Q: The target is a response regulator from Thiorhodovibrio, with CheY-like receiver and winged-helix DNA-binding domains.

Target sequence, possibly a single domain: MHILIVDDDPLAAELSAAILQAAGYQTLVAEQALDALEQLEANPDLDVVVSDMHMPLMNGIEFFAEVRERGYPCRFILLTGDAPEELQTQQPGLDACLLKDFSLEHSLPRLVAELTASRHEA

Starting minibinder: NQEEEERIVRWYRRAYEVIEKRLYSAERAIKEGKKDEEVERRLERMESFTARLIAELAELIAQGYNSEEIKILLGKFASLLRRIREALKIVRQ

Computed backbone of the complex, before any changes:
């Protein structure tokens, strides 16, 4: 199982990847939304996308809409530097929205485990 | 609280490791004579990211997260930033 991390800041992306790798997950990184869409097409075993909100050309919300329009069933987690609860309220189709700070050390692997455990819903 | 401080320490320790690994790779490339625009761009990203992490740590200290571990991390990031800037000086020569 692979997690796709989408962030135009490669150091931030690698930090998110390191957190998930320490929890035992395999990760792929895309530095922009269009590259991420190519990775989703090429890798059908991508079950979870973790995307930054603020990216050039196609932001995290626009990227989420494109992922769903193309019919990808992956879980979608959005990372934001500000107001994740408000963003989640405005975008109820997102699987989750997390604050992009030190709390990710705990919150990100916990949420991924919860979302992938609920796969039995199908 | 103590659990939250442990999470802070773990997060910034991971961030330090990520940056230091990339810096080591860039320093090796420079030593091998690879002083191209791509190496410079990587170093500039490292500089900006490290500076943000220093500012974040300073703010956490101001909020009361001032354990010895956090102060040591701040010092380590300060040293890392100096290394990044030294590498930038070499690349820009």
């Amino acid at each position: 199982m692979h997690i796709l991390i989408v962030d135009d800041d490669p150091l931030a992306a690698e930090l998110s990847a390191a957190i998930l790798q320490a929890a035992g997950y395999q990760t792929l990184v895309a530095e922009q939304a269009l590259d991420a869409l190519e990775q989703l097409e090429a890798n059908p075993d991508l079950d979870v996308v973790v995307s930054d909100m603020h990216m050039p050309l196609m932001n995290g919300i626009e990227f989420f809409a494109e992922v769903r329009e193309r019919g990808y069933p992956c879980r979608f987690i959005l990372l934001t530097g500000d107001a994740p609860e408000e963003l989640q309220t405005q975008q109820p189709g997102l699987d989750a929205c997390l604050l992009k700070d030190f709390s990710l050390e705990h919150s990100l692997p916990r949420l991924v485990a919860e979302l992938t455990a609920s796969r039995h819903e199908a | 609280n103590q659990e939250e401080e442990e999470r802070i320490v773990r997060w910034y320790r991971r961030a330090y490791e990520v940056i230091e690994k990339r810096l080591y790779s860039a320093e090796r490339a420079i030593k091998e004579g690879k002083k191209d625009e791509e190496v410079e761009r990587r170093l500039e990203r490292m500089e900006s990211f490290t500076a943000r992490l220093i500012a974040e740590l300073a703010e956490l200290i101001a909020q009361g997260y001032n354990s010895e571990e956090i102060k040591i991390l701040l010092g380590k990031f300060a040293s890392l930033l100096r290394r990044i800037r030294e590498a930038l000086k070499i690349v820009r020569q």

A: All structures and outcomes here come from computer predictions, with no experiment behind them.

Q: What do R10Y and Y12I do to the binder?

A: Predicted affinity decreases sharply. R10, on helix 1, forms a salt bridge with target E105 that tyrosine cannot replace, while Y12 has no consistent contact. The variant cannot be placed reliably, and either edit could be responsible. The starting design remains the parent, the best so far.

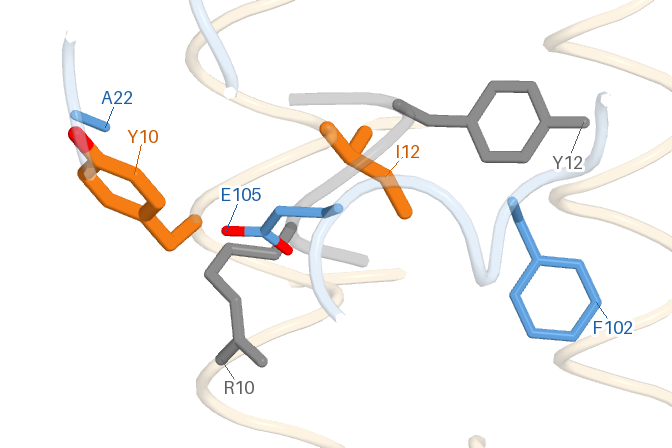
R10Y and Y12I near target A22, F102 and E105, with old side chains gray, new ones orange and target residues blue. Each close-up shows one of several predicted models, with close polar atoms joined by dashes; the text goes by what most predictions agree on, which may be fewer bonds.

Q: And R22M with F49V?

A: The pair is computed to be very unfavorable, with no trustworthy pose. R22 lies against target P10 and L11 and pairs with target E14. F49, on helix 2, covers target L11 and A12. Losing the charge, the large ring or both could explain it.

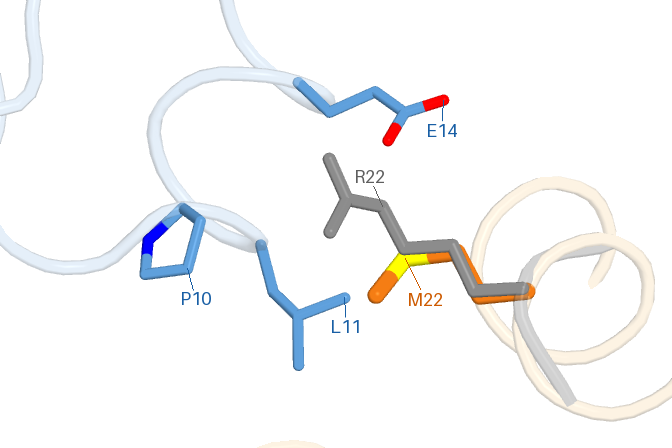
R22M, laid onto the parent's pose, beside target P10, L11 and E14.

Q: What about I8R?

A: It is a poorer predicted binder. I8, on helix 1, rests against target F102, and a charged side chain probably suits that hydrophobic contact less well, though the variant's placement is uncertain.

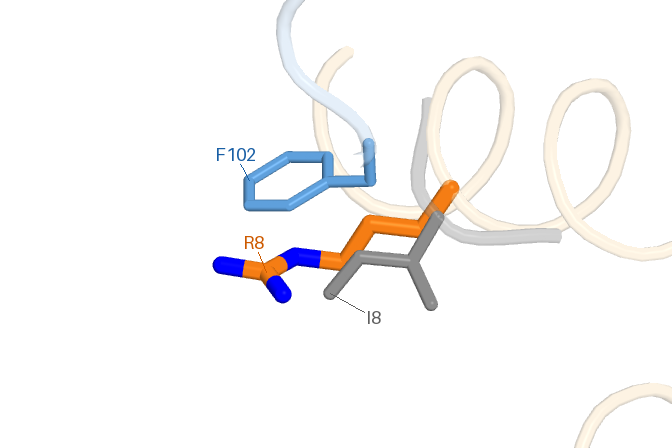
I8R beside target F102.

Q: How do V18I and M46A fare?

A: Predicted affinity increases greatly, and this becomes the parent. On helix 1, V18 meets target L11 and E14, whereas the longer isoleucine meets E14 and L15. On helix 2, M46 leans on target L11, which alanine only grazes. Added bulk on one helix and less on the other may improve the fit, but neither edit can be credited alone.

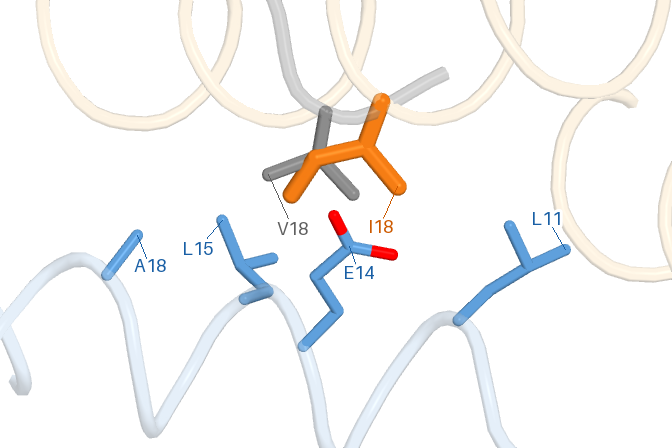
V18I with target L11, E14, L15 and A18.

Q: What follows from R14L?

A: It is predicted to be deleterious. R14 stretches along target L15, A18 and I19 and forms a salt bridge with target E105. Leucine retains only L15 and A18, suggesting that arginine's reach and charge both count.

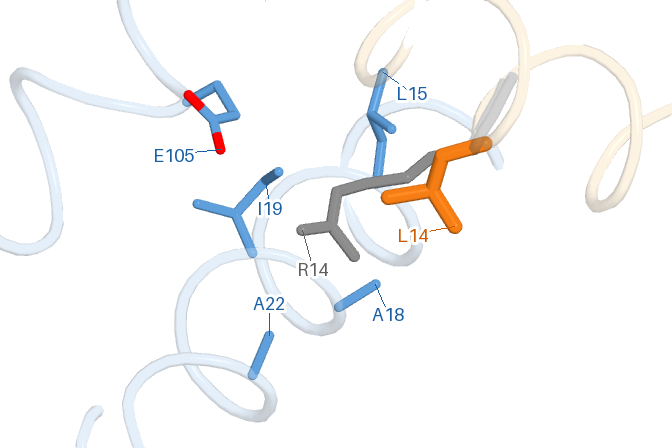
R14L with target L15, A18, I19, A22 and E105.

Q: And E68P, on helix 3?

A: It is predicted to be neutral, and is not kept. Neither side chain engages the target consistently, which probably explains the tolerance.

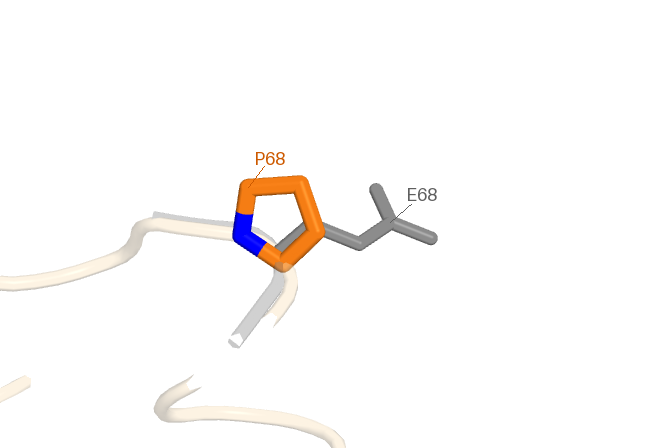
E68P, with no target residue close enough to show.

Q: What does W11V do?

A: The design is much less likely to bind, by the model. W11, on helix 1, spans target L15, I19, D101, F102, L104 and E105. The variant has no dependable pose, plausibly because valine is too small to fill this largely hydrophobic site.

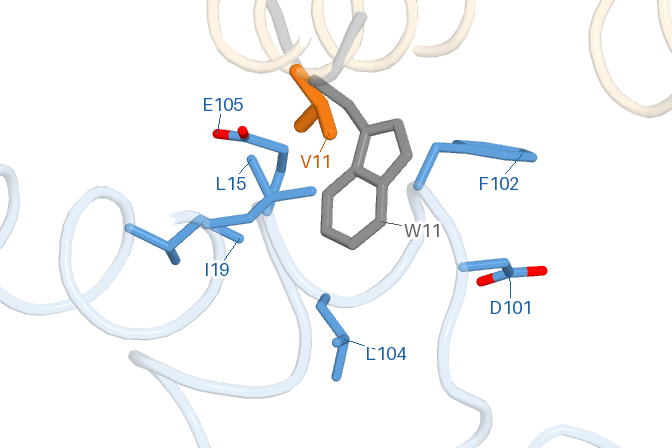
W11V, laid onto the parent's pose, among target L15, I19, D101, F102, L104 and E105.

Q: What about R10G with R45D?

A: Together they are computed to be strongly unfavorable. Glycine gives up R10's salt bridge with target E105, and binder R7 and W11 also lose touch with that residue. On helix 2, R45 rests on target P10, while aspartate only brushes P10 and L11. Glycine may loosen helix 1, and aspartate may be repelled by target D8 and D9.

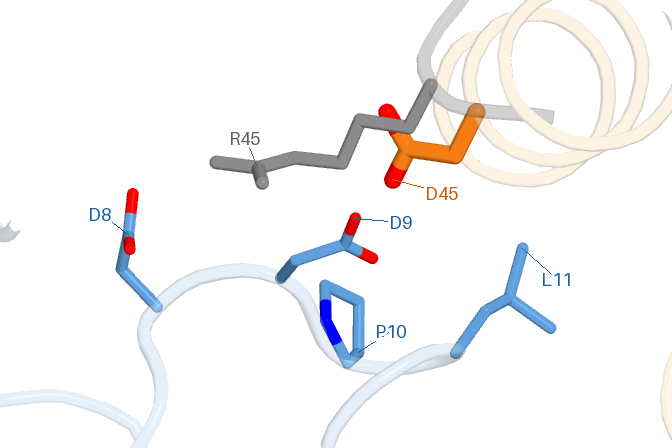
R45D near target D8, D9, P10 and L11.

Q: How does the binder take Y12L and R14H?

A: Predicted affinity falls steeply, and the binding mode becomes uncertain. Histidine is shorter than R14 and mostly uncharged, so it is unlikely to hold target E105. That would fit the R14L result, although Y12L may contribute despite Y12's lack of a regular contact.

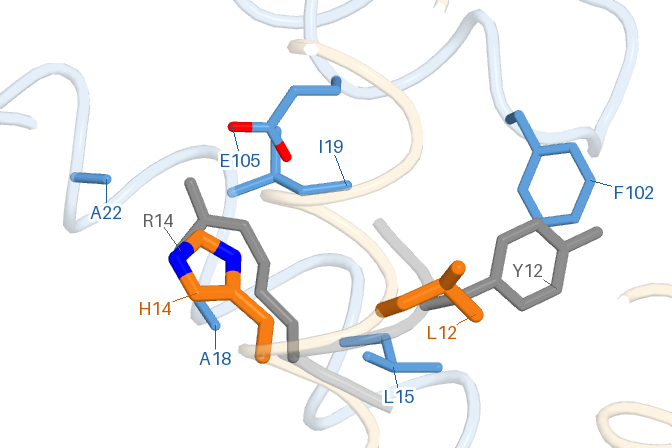
R14H and Y12L with target L15, A18, I19, A22, F102 and E105.

Q: And I8M with R45Y?

A: This is a far poorer predicted binder. Methionine still meets target F102, and tyrosine still meets target P10. Elsewhere, binder F49 gains target L15, while binder R7 loses target E105 and binder R14 loses target I19. These shifts do not clearly explain so large a drop.

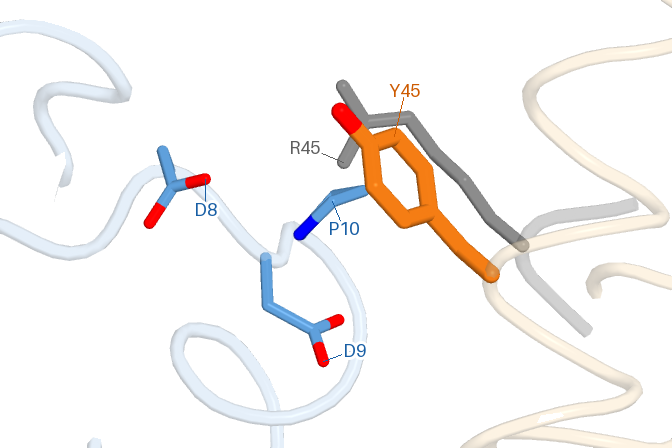
R45Y near target D8, D9 and P10.

Q: What happens with A15L?

A: It is predicted to be highly deleterious. Binder A15, on helix 1, sits directly against target L15. No reliable complex emerges, suggesting that there is no room for leucine.

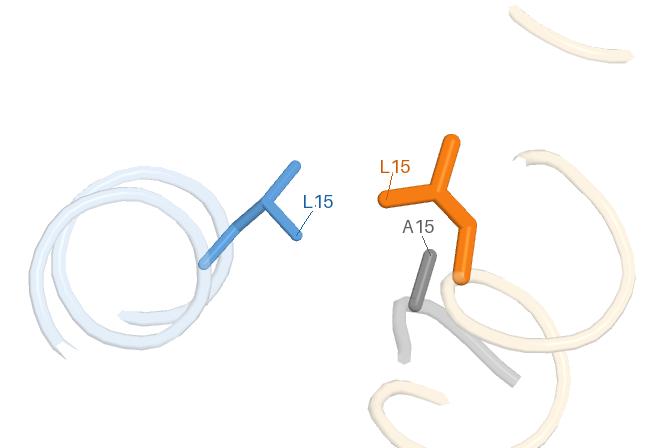
A15L facing target L15.

Q: And the smaller A15V?

A: Predicted affinity drops sharply, with no settled pose. Even valine may crowd target L15, and its branching suits a helix less well than alanine does.

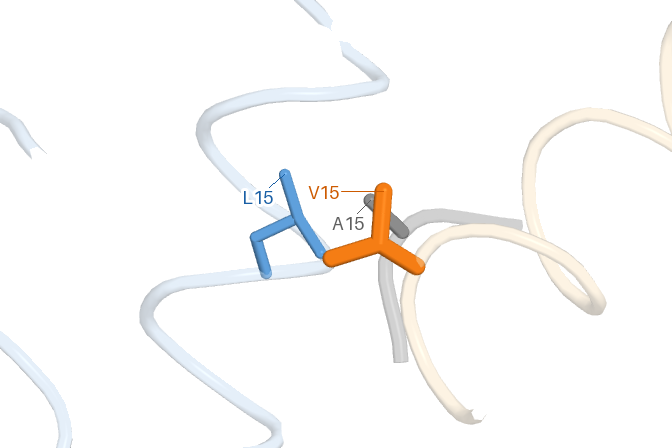
A15V facing target L15.

Q: What about A15P with A46E?

A: The combination is computed to be very unfavorable, and its placement is unresolved. Proline may distort helix 1 where alanine meets target L15, while glutamate adds charge where A46 skims hydrophobic target L11. Their effects cannot be separated.

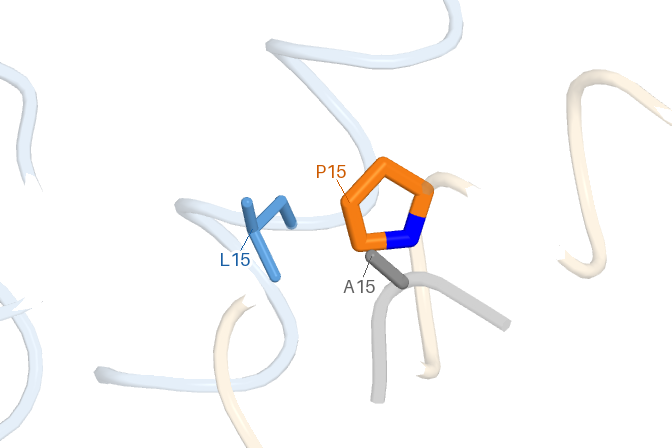
A15P facing target L15.

Q: How does W11Y fare?

A: It is a better predicted binder and becomes the parent. Tyrosine keeps tryptophan's contacts with target L15, I19, D101, F102 and E105, losing L104. Alongside W11V, this suggests that the site wants an aromatic ring. The smaller ring may fit more comfortably, but the contacts alone do not explain the gain.

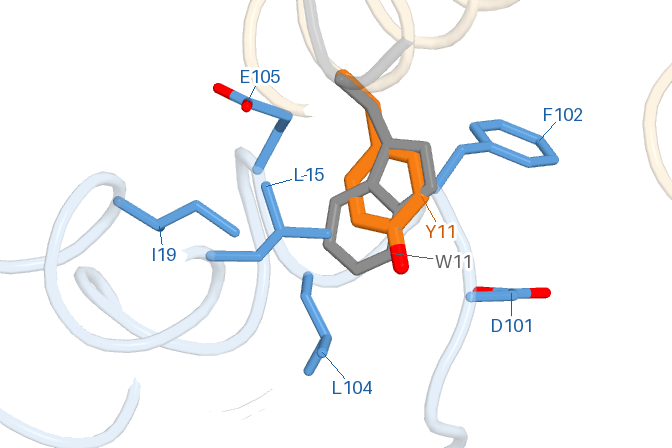
W11Y among target L15, I19, D101, F102, L104 and E105.

Q: And R10N?

A: Predicted affinity is essentially unchanged, so R10 stays. In this parent, R10 touches target E105 without a salt bridge, and asparagine preserves that contact. A positive charge here appears dispensable, at least in this setting.

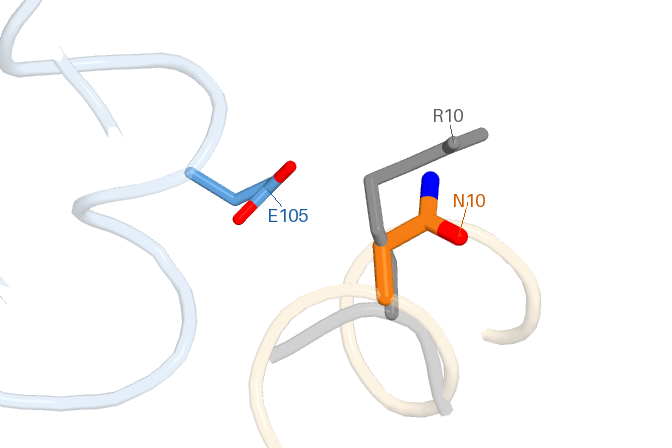
R10N beside target E105.

Q: What do I18A and A46E do?

A: They make binding far less likely, by the model. I18 lies against target E14 and L15, whereas alanine scarcely reaches E14. Glutamate at 46 loses the light touch on target L11. Binder R14, R22 and F49 lose target L15, L11 and A12, respectively, while binder F49 gains target P10 and binder L53 gains target L11. Lost hydrophobic bulk, an added charge or both may unsettle the fit.

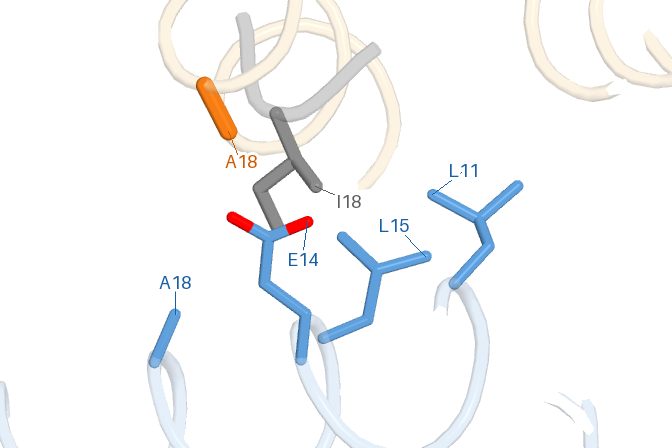
I18A with target L11, E14, L15 and A18.

Q: And Y12R with F49V?

A: The pair is predicted to be strongly deleterious, and the binder shifts position. Y12 only grazes target F102, while arginine forms a salt bridge with target E105. Valine at 49 meets target L11 and L15, where phenylalanine meets L11 and A12. Binder E4 gains a hydrogen bond to target H106, and binder R7 reaches target A22 and A23. However, binder I8 and Y11 both lose target F102, and Y11 also loses target D101. The new contacts apparently fail to compensate.

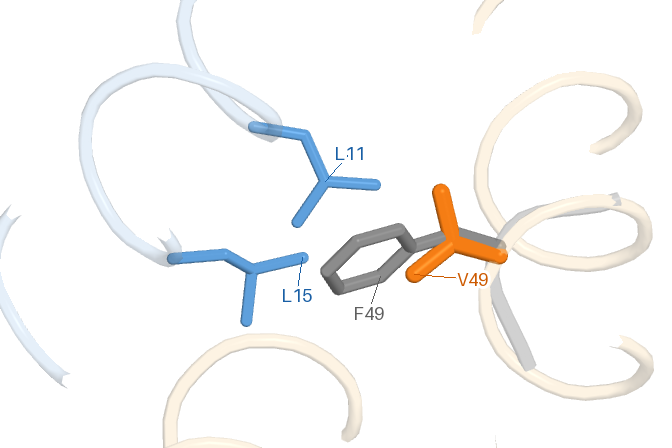
F49V near target L11 and L15, with the parent laid onto the new pose.

Q: Which design is best overall?

A: The one carrying V18I, M46A and W11Y. It is a much better predicted binder than the start, and its interface is modelled with confidence.

Final sequence: NQEEEERIVRYYRRAYEIIEKRLYSAERAIKEGKKDEEVERRLERAESFTARLIAELAELIAQGYNSEEIKILLGKFASLLRRIREALKIVRQ

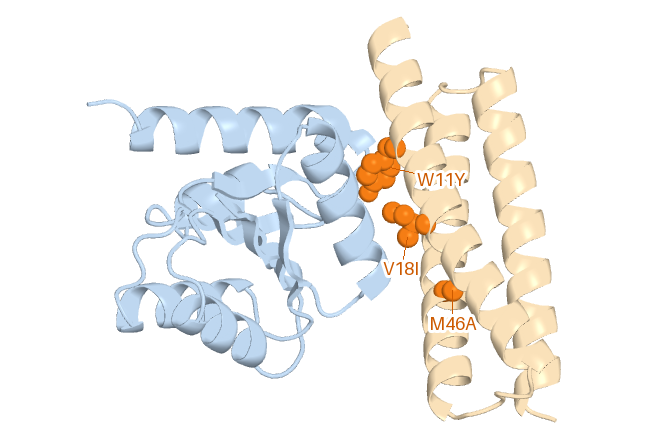
The final complex, with the target pale blue, the binder pale orange and side chains that differ from the start as orange spheres.

Q: What does this target want from a binder?

A: The predictions favor hydrophobic cover over target L11, L15, I19 and F102, with positive charges reaching the surrounding acidic residues. Helix 1 carries most of the interface. It does best with an aromatic at 11, preferably tyrosine, a small alanine at 15, isoleucine at 8 against target F102, and a long, charged arginine at 14 for target E105. Isoleucine at 18 and alanine at 46 are favored as a pair.

The final model also places binder F49 over target L11 and A12, R45 on target P10, and R22 in a salt bridge with target E14, though these positions change only in paired edits. Binder R52 pairs with target D9, and binder R7 and L60 meet target F102, but none of the three is tested. Position 10 tolerates asparagine, and 68 tolerates proline.

The predictions argue against enlarging 15, putting a small aliphatic residue at 11, placing arginine at 8, or trading away R14. Acidic residues at 45 or 46, valine at 49 and replacements of Y12 also look risky, though that evidence comes only from combined edits.